The target was esterase FUS5 from Apioideae, possibly a single domain of it: MKKSKVLCLHGGTSSAAHFKEQLQIWPSNVLEEMDLVFLDGPFLIDNIKVPTFRWYDTQDATKLDSTFNQSIAYIEETMAKLGPFDGVLGFSQGACIAAALPGMQAQH

The starting binder was a nanobody (VHH), numbered sequentially along its chain: QVQLVETGGGLVQPGGSLRLSCTASGFSLSSYNVTWYRQAPGKQRELVAVIGVIGDKTNYTDSVRGRFTISRDNTKNMVYLQMNSLKPEDTAVYYCNVLATLSWGQGTQVTVSS

All structures and binding effects described here were computed, and confirming them would take experiments.

The first variant introduced Gly26Glu and Phe27Met into the binder's CDR1, where the Gly26 backbone had hydrogen-bonded to target Lys81 and Phe27 had rested against the same lysine. The predicted grip on the target neither tightened nor loosened, so the starting design remained the parent, the best design so far and the basis for further edits. Neither new residue made a steady contact, suggesting that these links to Lys81 contributed little.

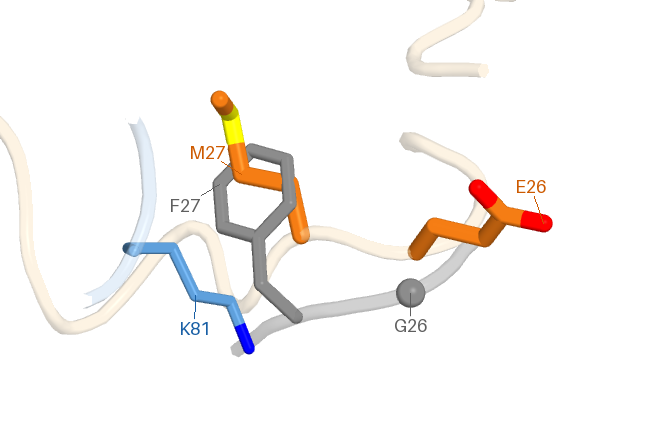
Gly26Glu and Phe27Met beside target Lys81, with old side chains in gray, new ones in orange and target residues in blue. In every panel, a dashed line is a polar contact in that particular model; the text goes by what most predictions agree on, which may be fewer bonds.

Asn33Asp in CDR1 was paired with Leu102Gly in CDR3. Asn33 had hydrogen-bonded to the backbone of target Gly41 and touched target Phe53, while Leu102 had no steady partner. Here the edits lowered predicted binding sharply, and the parent was kept. The variant could not be placed confidently on the target. Aspartate lacks asparagine's side-chain hydrogen-bond donor and glycine makes loops more flexible, so either edit could have been responsible.

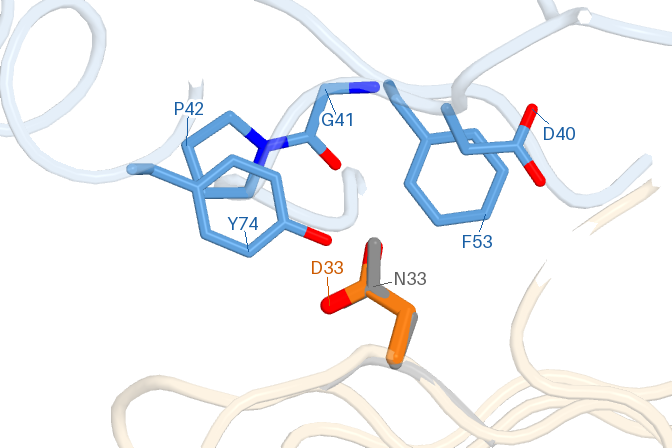
Asn33Asp overlaid on the parent's pose, near target Asp40, Gly41 and Phe53.

In CDR2, Gly52Leu and Ile54Val changed a glycine that grazed target Leu44 and an isoleucine that lay against target Pro42 and Phe43. For this variant, the computed strength of binding shrank greatly, and both edits were dropped. No reliable binding arrangement emerged. Leucine may have been too large for the glycine's space, although the shorter valine could also have cost hydrophobic contact.

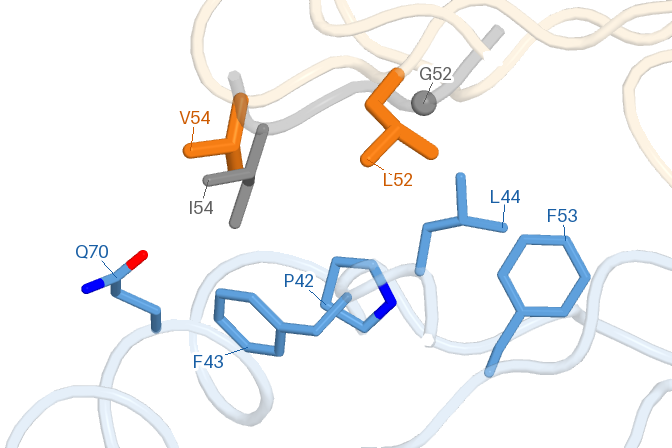
Gly52Leu and Ile54Val with target Pro42, Phe43, Leu44 and Phe53.

The next variant combined Ser31Lys, Gly52Tyr and Val53Phe. Ser31 and Gly52 had only brushed target Tyr74 and Leu44, respectively, and Val53 had packed against target Pro42. In predicted binding, the advantage went to the parent by a wide margin. The variant's position on the target was uncertain. Crowding by adjacent aromatic rings in CDR2 was a plausible cause, but could not be separated from an effect of the lysine.

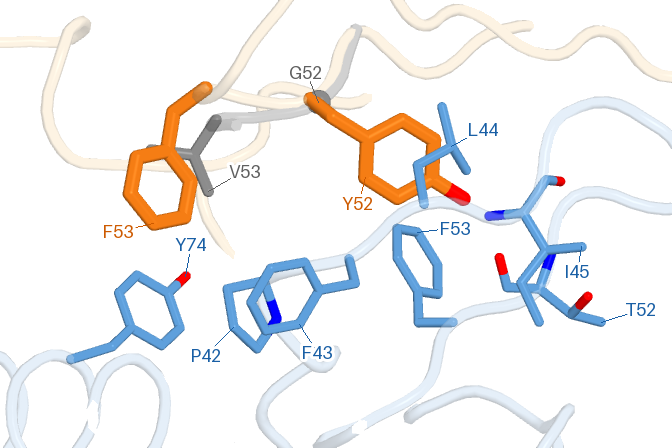
Gly52Tyr and Val53Phe overlaid on the parent's pose, near target Pro42, Leu44, Phe53 and Tyr74.

Asn59His replaced a CDR2 residue that hydrogen-bonded to the backbone of target Ile48 and touched target Pro51. With this edit included, the binder was predicted to outbind the parent, and it became the new parent. Histidine kept the hydrogen bond and lay along target Lys49, Val50 and Pro51, its polar ring probably covering this loop more fully. Elsewhere, binder Ile54 gained a backbone hydrogen bond with target Pro42 and contact with Gln70, while binder Tyr32 and Leu99 lost their packing against target Tyr74 and Leu39, respectively.

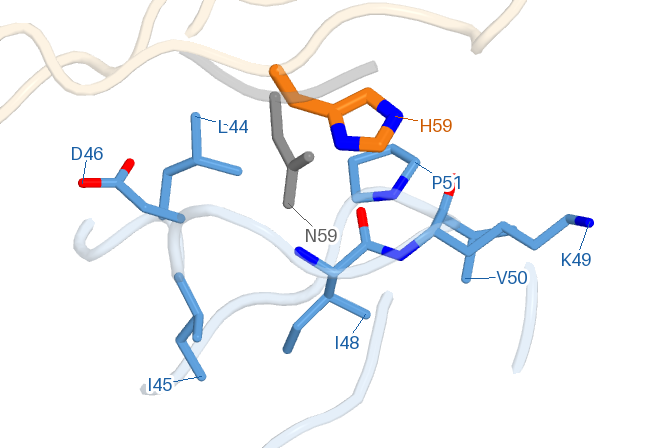
Asn59His with target Ile48, Lys49, Val50 and Pro51.

Thr101Asp altered a CDR3 residue in faint contact with target Leu36 and Val37. The modelled grip tightened, and the edit was carried forward. Asp101 formed a salt bridge with target Lys20, packed against Val37 and hydrogen-bonded to the Phe38 backbone. A carboxylate appeared to suit a site offering both a positive charge and a backbone donor. Binder Tyr32 also reached target Thr78 and binder Leu99 regained target Leu39, although Ile54 lost its backbone bond to target Pro42.

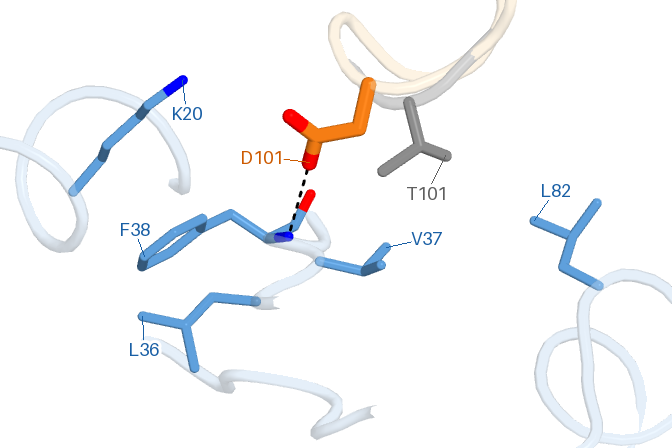
Thr101Asp with target Lys20, Val37 and Phe38.

Thr58Arg changed a CDR2 residue that skimmed target Leu44 and Asp46. Here the edit kept predicted binding steady, and it was not adopted. Arginine made the same marginal contacts and no salt bridge with Asp46, suggesting that a nearby opposite charge was of little use unless the side chains actually met.

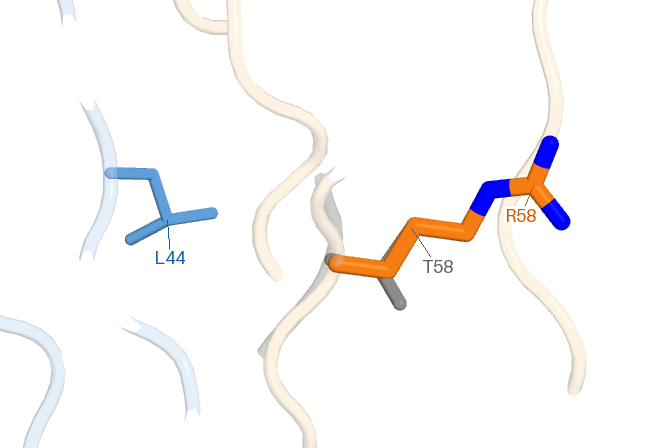
Thr58Arg beside target Leu44.

Asn33Thr and His59Phe were made together. Asn33 had engaged the Gly41 backbone and Phe53 of the target. In the current parent, His59 touched target Leu44, Val50 and Pro51 and hydrogen-bonded to Asp46 and the Lys49 backbone. For this variant, the expected strength of binding shrank greatly, and the parent stood. Thr33 still touched target Phe53, and Phe59 lay along target Lys49 to Pro51, but both positions lost their hydrogen bonds. Those losses may have outweighed a new salt bridge between binder Lys57 and target Asp46.

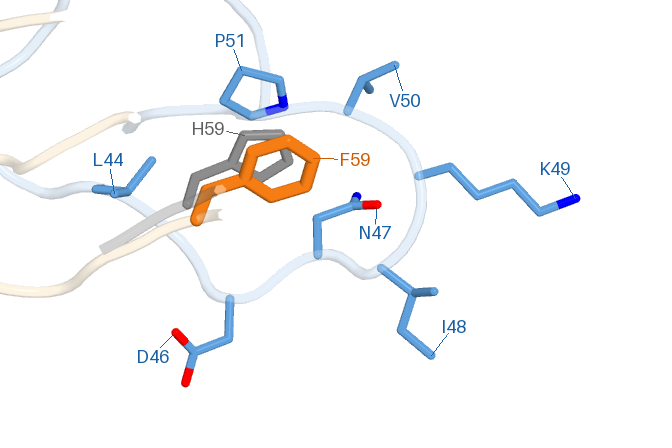
His59Phe with target Asp46, Lys49, Val50 and Pro51.

Phe27Thr and Leu99Val shortened a CDR1 residue resting on target Lys81 and a CDR3 residue resting on target Leu39 and Leu82. Against the parent, the advantage in predicted binding went to the variant, which replaced it. Thr27 only grazed Lys81, Val99 retained just Leu82, and binder Tyr32 lost its packing against target Thr78. The contacts did not explain the gain, and neither edit could be credited alone.

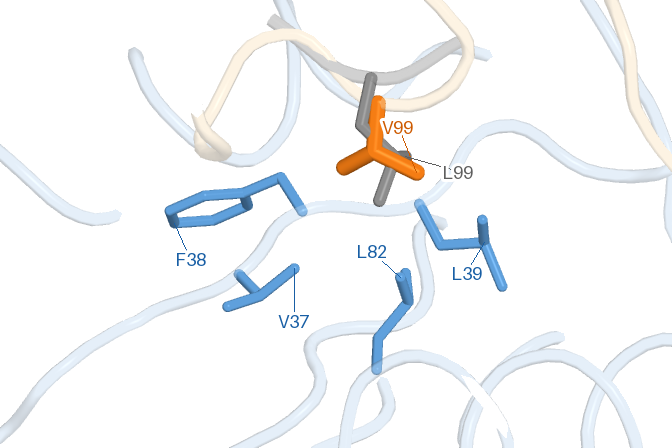
Leu99Val with target Val37, Phe38, Leu39 and Leu82.

Another variant carried Asn33Leu, Asp101Ser and Leu102Tyr. Asn33 had hydrogen-bonded to the target backbone at Asp40 and Gly41, Asp101 had held target Lys20, Val37 and Phe38, and Leu102 had touched target Val37 and Leu82. With these edits included, the binder was expected to fall far short of the parent, and they were discarded. Leu33 touched target Phe53, Ser101 had no steady partner, and Tyr102 merely brushed target Asp35 and Leu36. New contacts from binder Tyr32, Ile54 and Val99 apparently could not offset the lost polar bonds and packing.

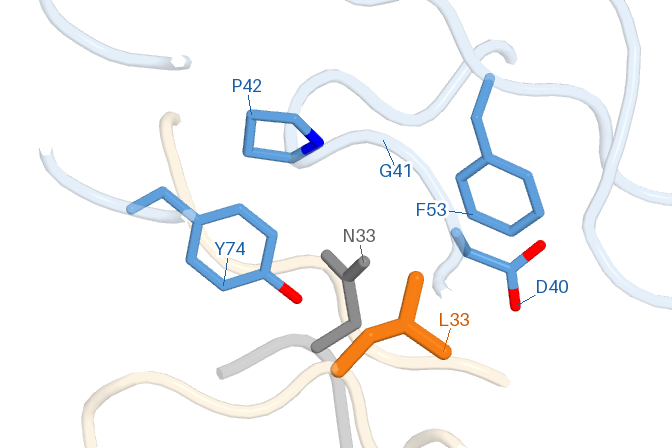
Asn33Leu with target Asp40, Gly41 and Phe53.

Gly26Asn and Gly52Lys accompanied the reversion Val99Leu. The glycines had lightly touched target Lys81 and Leu44, respectively, and Val99 had sat against target Leu82. The predicted grip loosened greatly, and the parent was retained. No dependable model of the complex resulted. Because Leu99 had been tolerated in earlier parents, suspicion fell on the glycine replacements, particularly the long side chain at position 52.

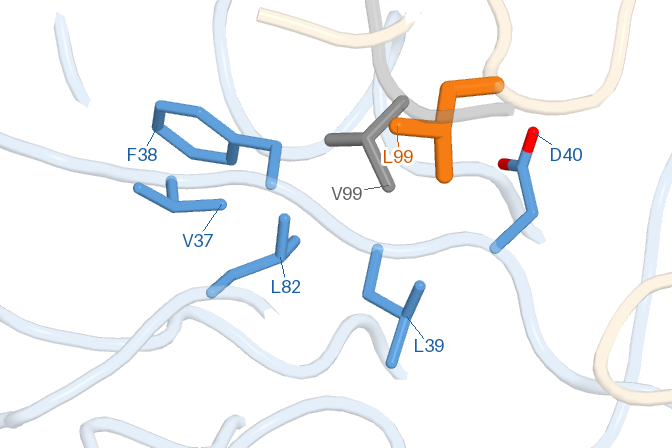
Val99Leu with target Val37, Leu39 and Leu82.

Ser31Phe and Tyr32Trp in CDR1 were combined with Thr58Val in CDR2. Ser31 had hydrogen-bonded to target Glu77, Tyr32 had skimmed target Tyr74, Thr78 and Lys81, and Thr58 had grazed target Leu44 and Asp46. Here the edits raised predicted binding, and all three entered the parent. Phe31 lay along the target helix against Tyr74, Glu77, Thr78 and Lys81, with its backbone hydrogen-bonded to Tyr74, while Trp32 met target Thr78 and Leu82. Val58 stayed peripheral, and binder Ile54 and His59 lost contact with target Gln70 and Leu44, respectively. Broader coverage of the helix by the aromatic side chains was the likeliest source of the gain.

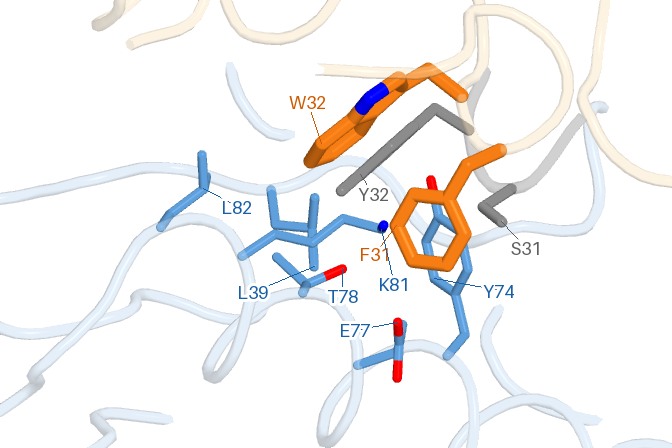
Ser31Phe and Tyr32Trp with target Tyr74, Glu77, Thr78, Lys81 and Leu82.

Phe31Thr, Ile54Ala and Asp101Tyr changed one residue in each CDR. Phe31 had covered the target helix, Ile54 had touched target Pro42 and Phe43, and Asp101 had engaged target Lys20, Val37 and Phe38. For this variant, the modelled strength of binding fell steeply, and the edits were dropped. Thr31 and Ala54 scarcely reached target Tyr74 and Pro42, respectively, Tyr101 made no steady contact, and binder Trp32 lost target Leu82. The loss probably reflected several patches weakening at once.

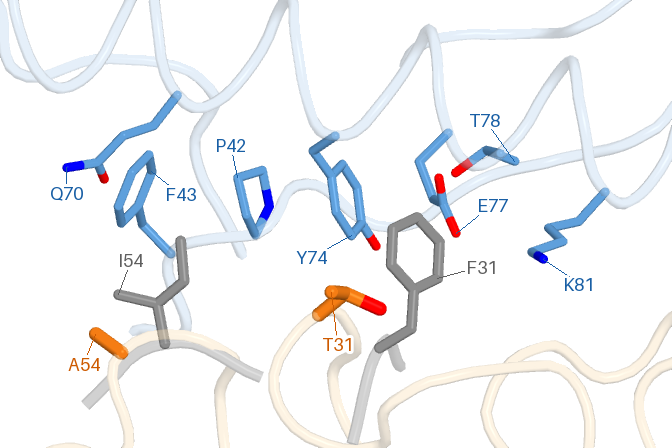
Phe31Thr and Ile54Ala with target Pro42, Phe43, Tyr74 and Thr78.

Phe31Ser and Asp101Pro replaced the ring lying along target Tyr74 to Lys81 and the carboxylate paired with target Lys20. The comparison of predicted binding strongly favored the parent, which was kept. Ser31 recovered its hydrogen bond to target Glu77 but not the ring's packing, and Pro101 had no steady partner. Binder Ile54 and Val99 gained contacts with target Gln70 and Leu82, respectively, while Val53 lost target Tyr74. These shifts seemingly could not make up for the missing ring and charge.

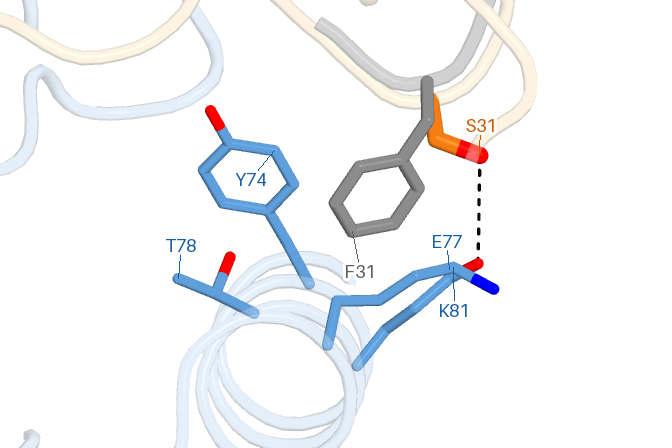
Phe31Ser with target Tyr74, Glu77, Thr78 and Lys81.

His59Arg was paired with Leu102Ala. In this parent, His59 hydrogen-bonded to target Asp46 and the Asn47 backbone and touched target Val50 and Pro51, while Leu102 rested on target Leu82. With the pair included, the binder was predicted to underperform the parent severely, and neither edit was kept. Arg59 made a salt bridge with target Asp46, as did binder Lys57, and it also bonded to the target backbone at Ile45 and Ile48. However, binder Arg65 lost its own bond to Ile48, and Ala102 made no steady contact. Lost hydrophobic packing or the cost of ordering a flexible arginine may have outweighed the new bonds.

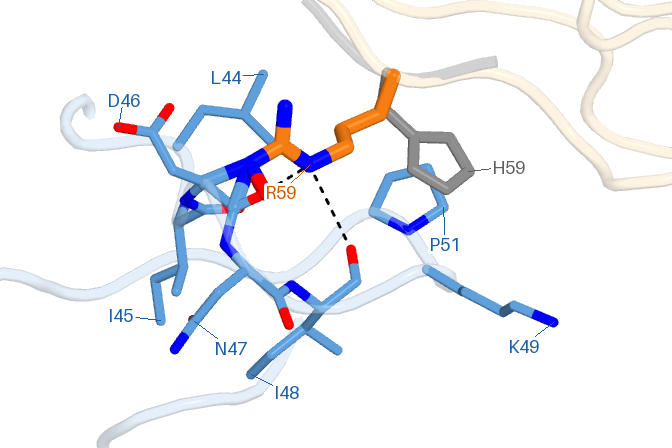
His59Arg with target Ile45, Asp46, Ile48 and Pro51.

Gly52Tyr was then made alone, at the CDR2 glycine that brushed target Leu44. The computed grip loosened greatly, leaving the parent unchanged. The variant had no trustworthy placement on the target, like all earlier variants with leucine, tyrosine or lysine there. Tyrosine alone was therefore enough to cause the loss, probably because the site lacked room or needed a backbone shape that favors glycine.

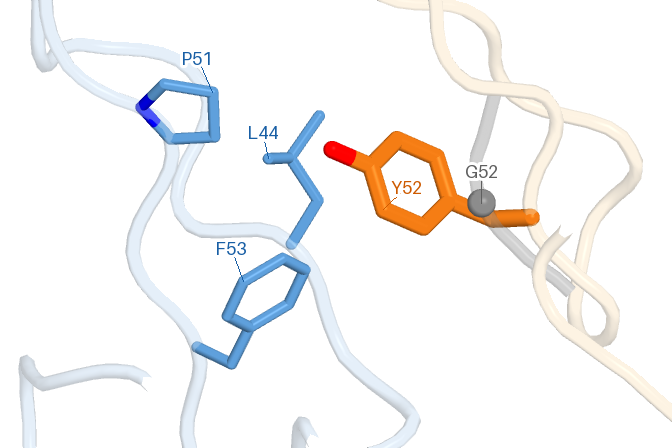
Gly52Tyr with target Leu44, Pro51 and Phe53.

Trp32Tyr reverted the CDR1 residue that lay against target Thr78 and Leu82. Here the edit lowered predicted binding, and tryptophan was retained. Tyr32 only grazed target Thr78 and Lys81, and neighboring Phe31 lost its packing against target Tyr74 and Thr78, although binder Ile54 regained target Gln70. The larger indole ring thus appeared both to reach the helix and to help seat Phe31.

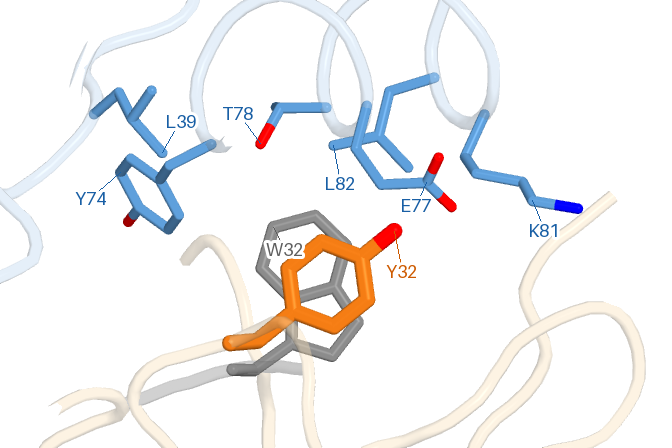
Trp32Tyr with target Tyr74, Thr78, Lys81 and Leu82.

The best design overall carried Phe27Thr, Ser31Phe, Tyr32Trp, Thr58Val, Asn59His, Leu99Val and Thr101Asp. It was predicted to bind far better than the starting nanobody, with a confidently modelled interface. Its sequence was: QVQLVETGGGLVQPGGSLRLSCTASGTSLSFWNVTWYRQAPGKQRELVAVIGVIGDKVHYTDSVRGRFTISRDNTKNMVYLQMNSLKPEDTAVYYCNVVADLSWGQGTQVTVSS

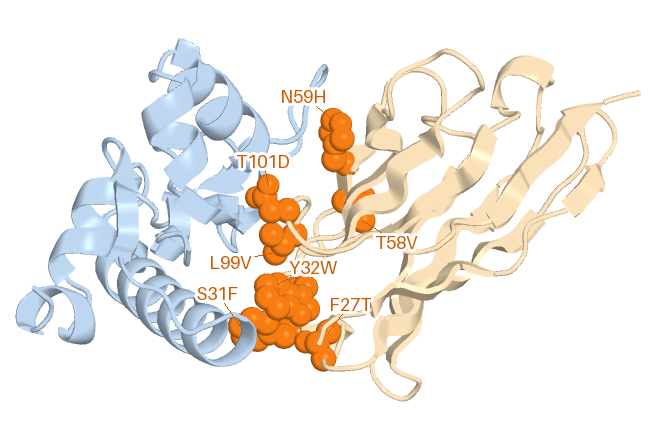
The final complex, with the target in pale blue, the binder in pale orange and side chains that differ from the start as orange spheres.

Taken together, the predictions favored large aromatic side chains at binder positions 31 and 32, covering the target helix from Tyr74 to Leu82. They also favored aspartate at 101, paired with target Lys20 and the Phe38 backbone, and histidine at 59, which could both pack against and hydrogen-bond to the target loop from Asp46 to Pro51. Single edits supported Trp32, His59 and Asp101, whereas the case for Phe31 rested on combined edits.

The predictions further favored keeping Gly52 and, on the weaker evidence of combined edits, Asn33 for its bond to the target Gly41 backbone, hydrophobic Ile54 against target Pro42 and Phe43, and Leu102 against target Leu82. Binder positions 26, 27 and 58 tolerated change. The modelled outcomes argued against bulky side chains at 52, smaller ones at 31 and 32, and removal of the charge at 101. Variants with phenylalanine or arginine at 59, each alongside another edit, were also disfavored despite gaining salt bridges to target Asp46.